# A nanobody against the helical face of a PCRF domain-containing protein

The starting design is a 115-residue nanobody that lies across the helices of a PCRF domain-containing protein from Chloroflexota, touching them with its framework and its three binding loops, CDR1, CDR2 and CDR3.

Target sequence, possibly one domain of the protein: MSDLPDDLKRDIDLYQQLVQTYEALDAEIDDLLASYGGAVDQMNGSDKAKYRALFRRRDEALNEMRVMELDLIDSEDNP

Starting nanobody: QVQLQESGGGLVQAGGSLRLSCAASGSISSKYILTWYRQAPGKQREWVATMVRGRDVDYASSVEGRFTLSRDNAKNTVYLQMNSLKPEDTAVYYCNLMQLGERYWGQGTQVTVSS

Predicted structure:
């Protein structure tokens, strides 16, 4: 139970879920890279497509994180 | 230019308490997000608690009611009071500070809860 305004609690929870999504994508990228010793150009076509899709999804999550961070930081200062 | 240092970890029996500290050196903005995460061996890093602008706090459901964030404005320090500790709370605990688009990490402090 929290004394936070409901919308702020929801925003903090959503932000942390997005952080978790970003980190899971980042870990999948690292696993895929490790399978090829870091050499993206040596990936087969299926894995290269997967790598690029993961990379795009991770970048999208990072951009969303930055937007939410600004909203949380810039929200009204008065409780 | 901001450095974070966690402290206060240790070995404690289940049901016990610990207080972790995240001390910041350098200039801290009034607009920041401070988060405690934890990571057990072989597991993904897990969100524990977040404080926004030094006052608005939310907790992961697994720790709500047992853990409390608080701040000492005079010392640039945020505390995580951990009560009713369980073996499942065993992990390295990290603080993270985000301000002005930059993120800073501490090196972590080990918490071990024995049965």
């Amino acid at each position: 139970m929290s004394d936070l305004p409901d919308d702020l609690k929801r925003d903090i929870d959503l932000y942390q879920q997005l952080v978790q999504t970003y980190e899971a994508l980042d870990a999948e990228i690292d696993d895929l890279l490790a399978s090829y010793g870091g050499a993206v150009d040596q990936m087969n076509g299926s894995d290269k497509a997967k790598y690029r899709a993961l990379f795009r999804r991770r970048d999208e999550a990072l951009n969303e994180m930055r937007v939410m961070e600004l909203d949380l930081i810039d929200s009204e200062d008065n409780p | 230019q901001v450095q974070l240092q966690e402290s206060g970890g240790g070995l404690v029996q289940a049901g016990g308490s610990l207080r972790l500290s995240c001390a910041a050196s350098g200039s801290i903005s009034s607009k920041y997000i401070l988060t405690w995460y934890r990571q057990a061996p072989g597991k993904q890093r897990e969100w524990v608690a977040t404080m926004v602008r030094g006052r608005d706090v939310d907790y992961a459901s697994s720790v709500e009611g047992r853990f409390t964030l608080s701040r000492d404005n005079a010392k640039n320090t945020v505390y995580l009071q951990m009560n009713s500790l369980k073996p499942e709370d065993t992990a390295v605990y990290y603080c993270n500070l985000m301000q002005l688009g930059e993120r800073y990490w501490g090196q972590g402090t080990q918490v071990t809860v024995s049965s």

Residues are numbered sequentially along each chain, not by an antibody scheme. All structures and effects on binding here are computed predictions, not laboratory measurements.

In CDR1, binder Lys31 forms a salt bridge with target Asp74, and binder Ile33 rests against target Glu69, Leu72 and Ile73. Binder Thr35, Tyr37 and Thr50 hydrogen-bond to target Gln16, while CDR2 covers target Leu4, Leu8 and Ile12. In CDR3, binder Met98 and Arg103 meet at target Glu69. Each variant is made from the best design so far, the incumbent, and compared with it.

## The loops and their neighbors on the target

R103L may make the binder less potent than the starting design, according to the prediction. Binder Arg103 pairs with target Glu69, although it also lies near the like charge of target Arg66. Leucine removes both attraction and repulsion, and the variant cannot be placed reliably on the target. It plausibly gives up the salt bridge without an adequate substitute.

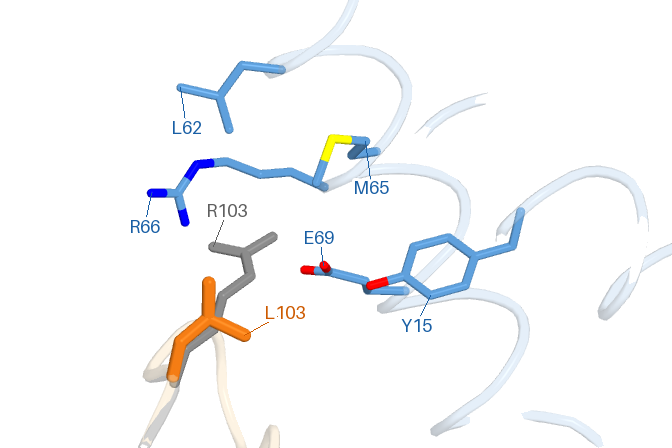
R103L overlaid on the earlier pose near target Tyr15, Met65, Arg66 and Glu69, with the old side chain gray, the new one orange and target residues blue. Each close-up shows one of several predicted models, with close polar atoms joined by dashes; a bond that most other predictions lack is treated as absent in the text.

The K31F variant looks like a step backward in predicted binding. Binder Lys31 lies against target Ile73 and offers its charged tip to target Asp74. Phenylalanine could supply the nonpolar contact but not the charge, which may explain the loss, though its actual placement is uncertain.

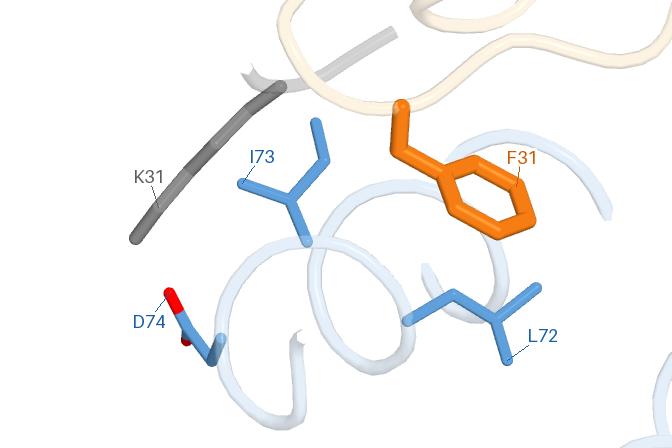
K31F beside target Leu72, Ile73 and Asp74.

With V52F and V57F in CDR2, the nanobody is a weaker predicted binder than the incumbent. Binder Val52 sits against target Ile12, while binder Val57 only grazes target Ser2 and Leu4. No dependable arrangement emerges for the variant. The rings may be too bulky here, but neither can be blamed individually.

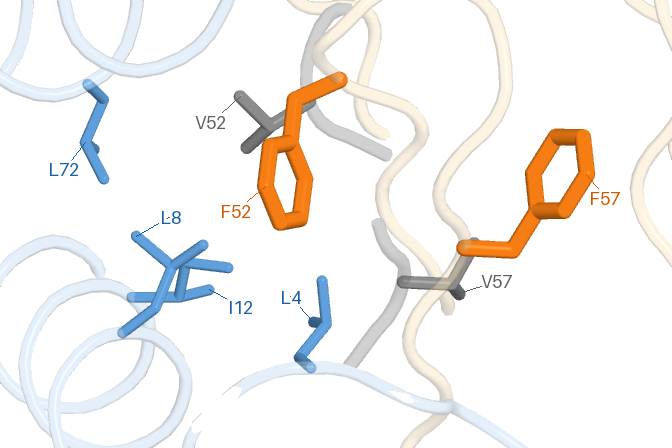
V52F and V57F with target Leu4, Leu8, Ile12 and Leu72.

The CDR3 pair M98F and L100Q counts as a predicted win for binding. Binder Phe98 lies against target Glu69 and Ile73, as the methionine does, and binder position 100 has no lasting contact before or after. Elsewhere, binder Trp47 gains contact with target Ile12, and binder Arg103 is no longer close to target Arg66. A rigid ring may seat the loop better, and glutamine may suit an exposed site, but their contributions cannot be separated. Both replacements are carried forward.

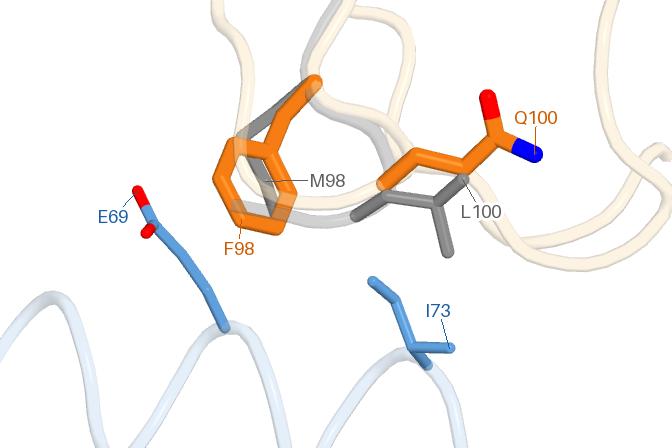
M98F and L100Q with target Glu69 and Ile73.

The computed effect of I33D with R53V is strongly unfavorable for binding. In the incumbent, binder Ile33 contacts target Glu69, Leu72 and Ile73, while binder Arg53 now touches target Ile73 and pairs with target Glu76. Aspartate would bring negative charge to a partly hydrophobic, partly acidic patch, and valine cannot keep the salt bridge. Either could explain why the variant finds no convincing fit.

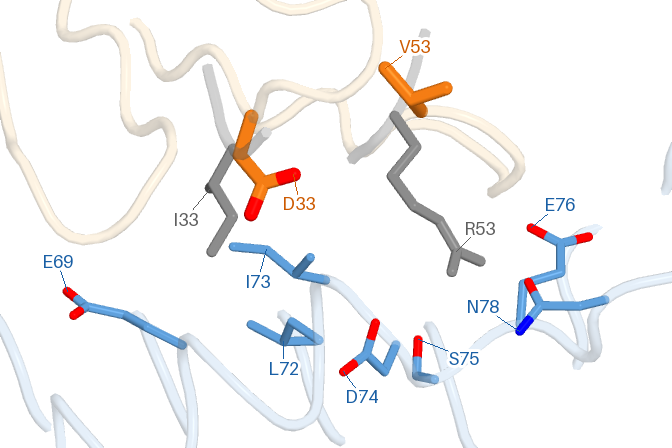
I33D and R53V overlaid on the earlier pose, with target Glu69, Leu72, Ile73 and Glu76.

Together, R55M and F98L are expected to leave the binder less potent than the incumbent. Binder Arg55, paired with target Asp77 at the start, by now only brushes target Glu76, whereas binder Phe98 rests on target Glu69 and Ile73. The new contacts are unresolved. Leucine may fill the space less well than a ring, although the lost charge could also matter.

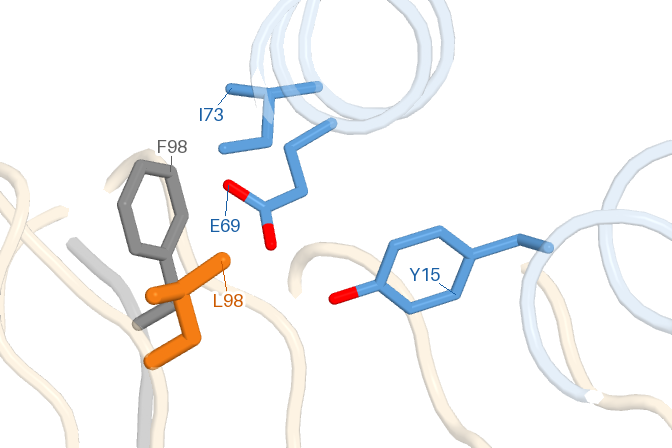
F98L near target Tyr15, Glu69 and Ile73.

The variant carrying Y32I and R55K looks like an improvement in modelled binding. Binder position 32, in CDR1, just skims target Ile73 with either side chain, and binder Lys55 gives up the arginine's faint contact with target Glu76. These contacts do not explain the gain. It may be indirect, since binder Arg53 acquires a hydrogen bond to the backbone of target Leu72, and binder Asp58 a salt bridge with target Lys9. This variant becomes the incumbent.

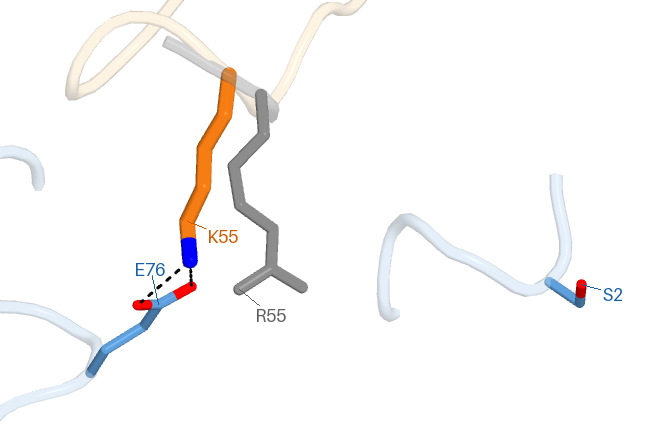
R55K with target Ser2 and Glu76.

## The helical face around target Gln16 and Glu69

A binder with T35H and D56H is predicted to be weaker than the incumbent. Binder His35 keeps the threonine's hydrogen bond to target Gln16 and adds contact with target Tyr15. Binder His56 stays against target Leu4 and Leu8 and adds a hydrogen bond to target Asp77. However, binder Trp47 leaves target Asp13, and target Lys9 loses its packing with binder Asp58 and its salt bridge with binder Glu64. The local gains appear to be outweighed by losses elsewhere.

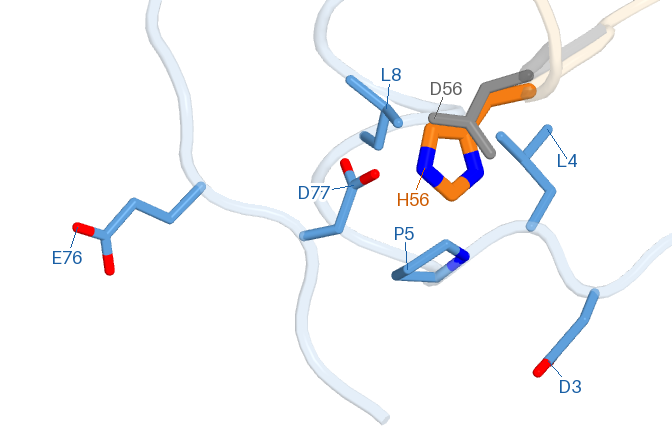
D56H among target Leu4, Leu8, Glu76 and Asp77.

I33R with F98I amounts to a large loss in predicted binding. Binder Ile33 still covers target Glu69, Leu72 and Ile73, and binder Phe98 lies on target Glu69. Arginine might seem a good partner for that glutamate, yet no trustworthy complex results. Changing both hydrophobic side chains may disrupt more packing than a new charge pair could repay.

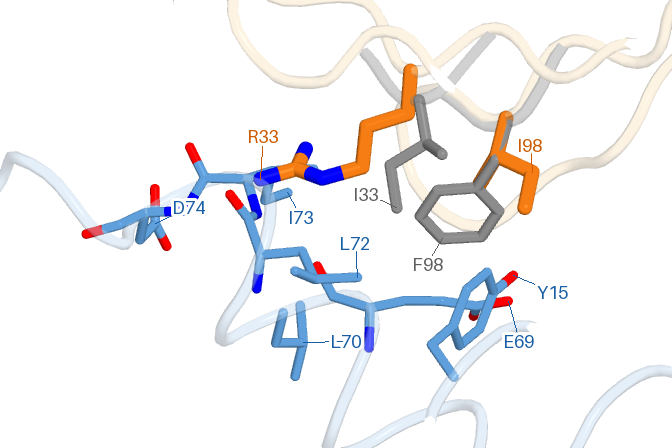
I33R and F98I overlaid on the earlier pose, with target Tyr15, Glu69, Leu72 and Ile73.

The predicted effect of F98R with R103L is highly unfavorable. Binder Arg103 at this stage hydrogen-bonds to target Tyr15 and pairs with target Glu69, which binder Phe98 also touches. The replacements effectively move the positive charge along CDR3 while removing the ring, and the binding geometry becomes uncertain. Charged and hydrophobic roles apparently cannot simply be exchanged between these sites.

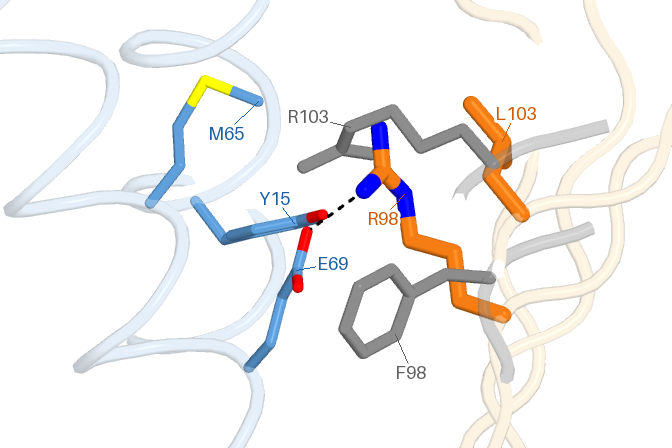
F98R and R103L near target Tyr15, Met65 and Glu69.

R103G alone may render the binder less potent, as modelled. Glycine has no side chain to maintain the arginine's bonds to target Tyr15 and Glu69, and it makes no persistent contact of its own. Binder Asp58 also loses its packing against target Lys9. The likely lesson is that leaving this site empty has a cost.

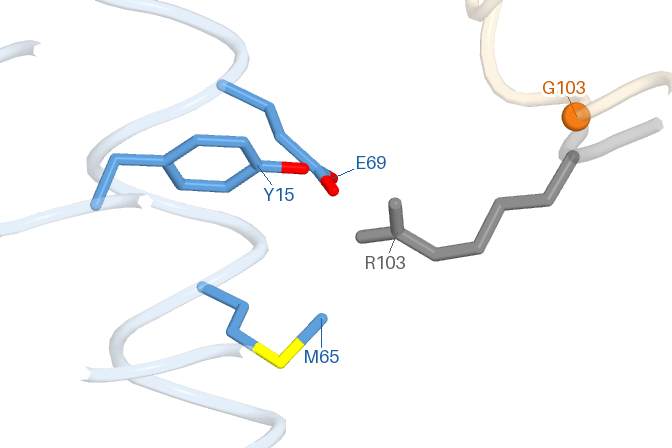
R103G with target Tyr15, Met65 and Glu69.

The T35I variant looks like a long step backward in computed binding. Binder Thr35 hydrogen-bonds to target Gln16, while isoleucine is larger, lacks a hydroxyl and leaves the complex poorly defined. The earlier histidine variant retains that bond and suffers less, suggesting that a polar side chain suits this position, though that variant carries a second replacement.

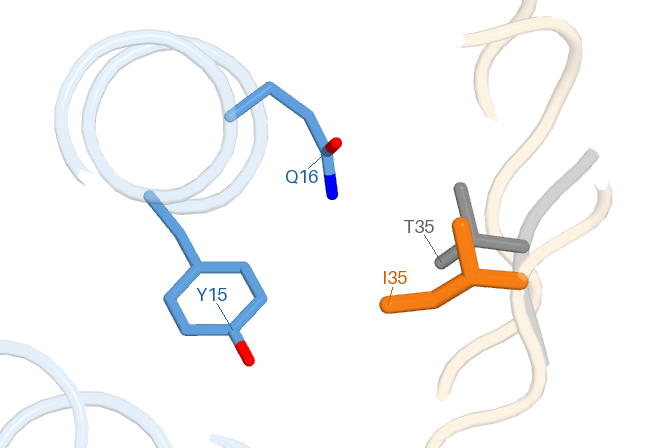
T35I beside target Tyr15 and Gln16.

## The CDR2 and CDR3 sides of the interface

With K55V and F98K, the nanobody is a much weaker predicted binder. Binder Lys55 has no stable target contact to lose, whereas binder Phe98 lies against target Glu69. Suspicion therefore falls on exchanging a flat ring for a flexible, charged chain. With two replacements and no reliable structure, that remains an inference.

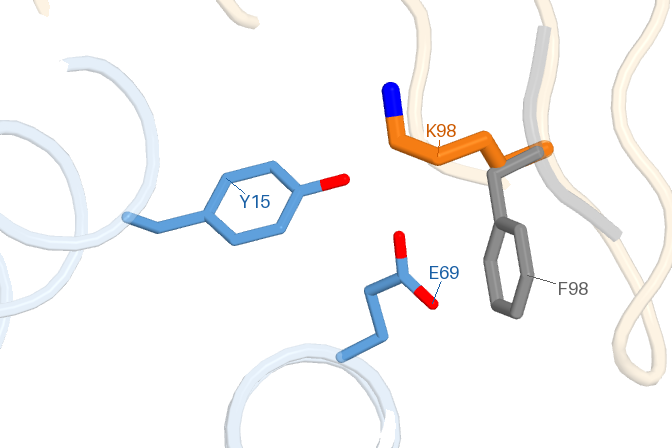
F98K overlaid on the earlier pose, with target Tyr15 and Glu69.

D56S with R103H ranks as a heavy loss for predicted binding. Binder Asp56 lies along target Leu4 and Leu8, and binder Arg103 reaches target Tyr15 and Glu69. Serine offers less surface, while histidine is shorter than arginine and mostly uncharged. Both sides of the interface may loosen, although the variant's contacts cannot be established.

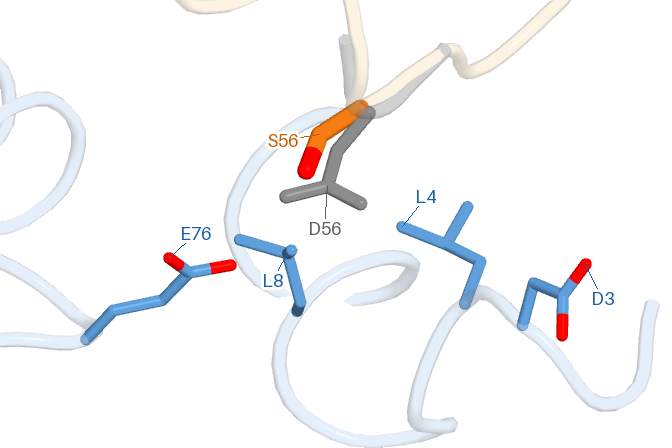
D56S overlaid on the earlier pose, with target Asp3, Leu4, Leu8 and Glu76.

The modelled effect of D58Y with R103Y is also strongly unfavorable. Binder Asp58 touches target Leu4 and Ile12 and pairs with target Lys9, at the price of lying near target Asp13. Tyrosine would relieve that repulsion, but the two replacements remove the salt bridges to target Lys9 and Glu69 while adding bulk. Those costs may be why no clear binding mode appears.

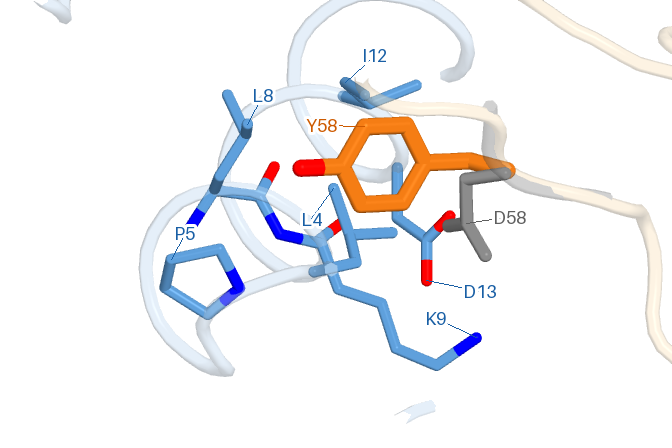
D58Y overlaid on the earlier pose, with target Leu4, Lys9, Ile12 and Asp13.

K31R and F98Y together are expected to make the binder far less potent. Binder Lys31 contacts target Ile73 and Asp74, and binder Phe98 contacts target Glu69. The replacements preserve the charge and the ring, respectively, yet the variant has no well-defined position on the target. The added hydroxyl or the broader arginine tip may fit poorly, so chemical similarity is no guarantee of tolerance.

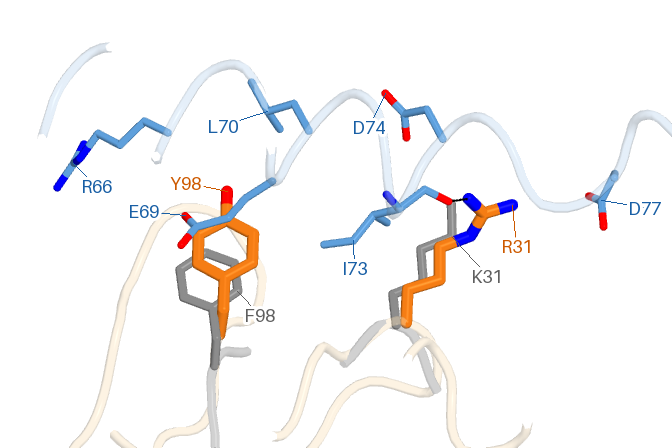
K31R and F98Y with target Arg66, Glu69, Ile73 and Asp74.

The R103M variant looks like a large improvement in predicted binding. Binder Met103 gives up the arginine's bonds to target Tyr15 and Glu69 and settles against target Val19, Tyr22 and Met65. The nanobody shifts, bringing binder Ile33 onto target Tyr15 and binder Tyr37 onto target Val19. Binder Thr35 loses its hydrogen bond to target Gln16, and binder Tyr37 trades its earlier contacts with that residue for a hydrogen bond to its backbone.

Here a single replacement earns the credit, and it is carried forward. Long, flexible and unbranched, methionine plausibly reaches a hydrophobic patch that glycine cannot and that branched leucine or a rigid ring fits poorly, although those were tried in earlier backgrounds or alongside other replacements. The salt bridge seems dispensable when suitable packing takes its place.

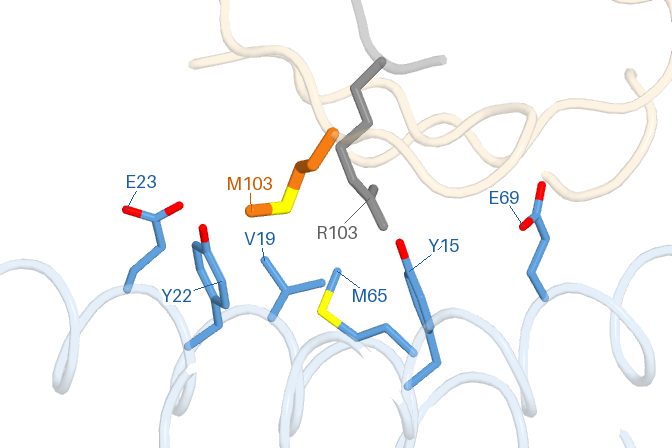
R103M among target Tyr15, Val19, Tyr22, Met65 and Glu69.

A binder with D56G and G101L is predicted to be much weaker than this new incumbent. Binder Leu101 keeps the glycine's backbone hydrogen bonds to target Arg66 and Glu69 and adds packing against that arginine. Binder Gly56, however, scarcely reaches target Leu4, on which the aspartate rests. Binder Arg53 also loses target Ile73 and Ser75, and binder Asp58 loses target Lys9. The losses cluster in CDR2, but either replacement could cause them.

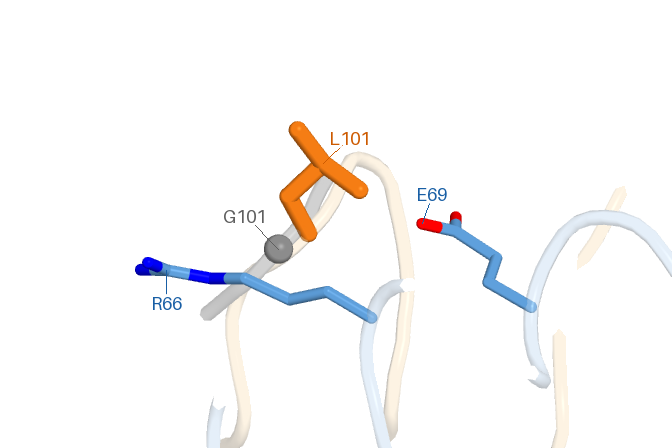
G101L beside target Arg66 and Glu69.

D58Y with F98Y counts as a major loss in computed binding. In the shifted arrangement, binder Asp58 contacts target Lys9 and Ile12, while binder Phe98 nestles among target Tyr15, Leu62, Met65, Arg66 and Glu69. The variant cannot be positioned with confidence. A hydroxyl may be hard to accommodate in that pocket, or a ring may crowd CDR2, and the incumbent is retained.

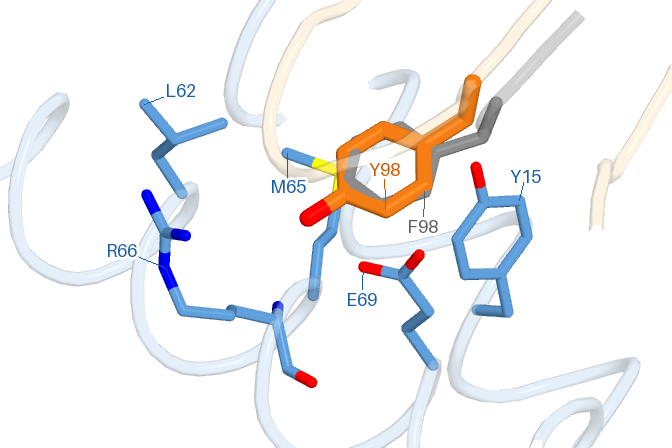
F98Y among target Tyr15, Leu62, Met65, Arg66 and Glu69.

## The interface as a whole

The best design overall carries Y32I, R55K, M98F, L100Q and R103M. It is predicted to bind far better than the starting nanobody, and its interface is modelled with confidence.

Final sequence: QVQLQESGGGLVQAGGSLRLSCAASGSISSKIILTWYRQAPGKQREWVATMVRGKDVDYASSVEGRFTLSRDNAKNTVYLQMNSLKPEDTAVYYCNLFQQGEMYWGQGTQVTVSS

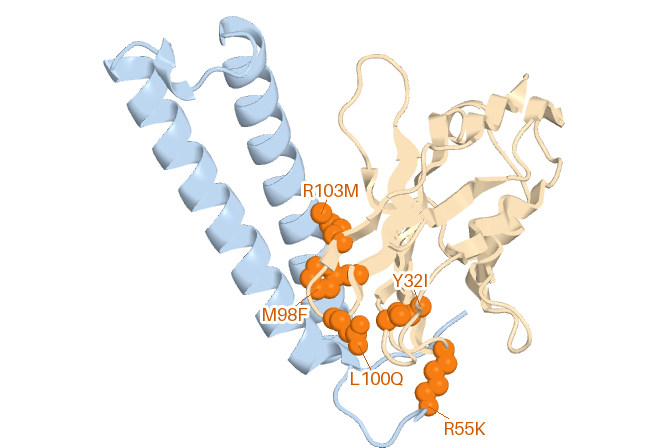
The whole final complex, with the target pale blue, the binder pale orange and side chains that differ from the start as orange spheres.

The predictions favor a CDR3 that presents well-fitted hydrophobic side chains to the target's helices. Methionine at binder position 103, against target Val19, Tyr22 and Met65, has the clearest support. Phenylalanine is favored at binder position 98, between target Tyr15 and the helix bearing target Leu62 to Glu69. Every variant that replaces it fares worse, although each also carries another change. Polar contacts border this core: the backbone of binder Gln100 bonds to target Glu69, that of binder Gly101 to target Arg66 and Glu69, and binder Glu102 pairs with target Arg66.

Beyond CDR3, the favored design keeps hydrophobic binder Ile33 against target Tyr15 and Leu72, and compact binder Thr50 and Val52 against target Ile12. The framework aromatics Tyr37 and Trp105 cover target Val19. Long, basic binder Lys31 and Arg53 lie on target Ile73, with the arginine also reaching target Ser75 and Asp77, while short, acidic binder Asp56 and Asp58 meet target Leu4 and Lys9, respectively.

The predictions argue directly against phenylalanine at binder position 31, isoleucine at 35, and leucine or glycine at 103. With less certainty, because the replacements come in pairs, they discourage charge at binder positions 33 and 98, tyrosine at 98, large rings in CDR2 and a smaller side chain at 56. Above all, they favor side chains that fit the target's hydrophobic patches while leaving the other loops engaged.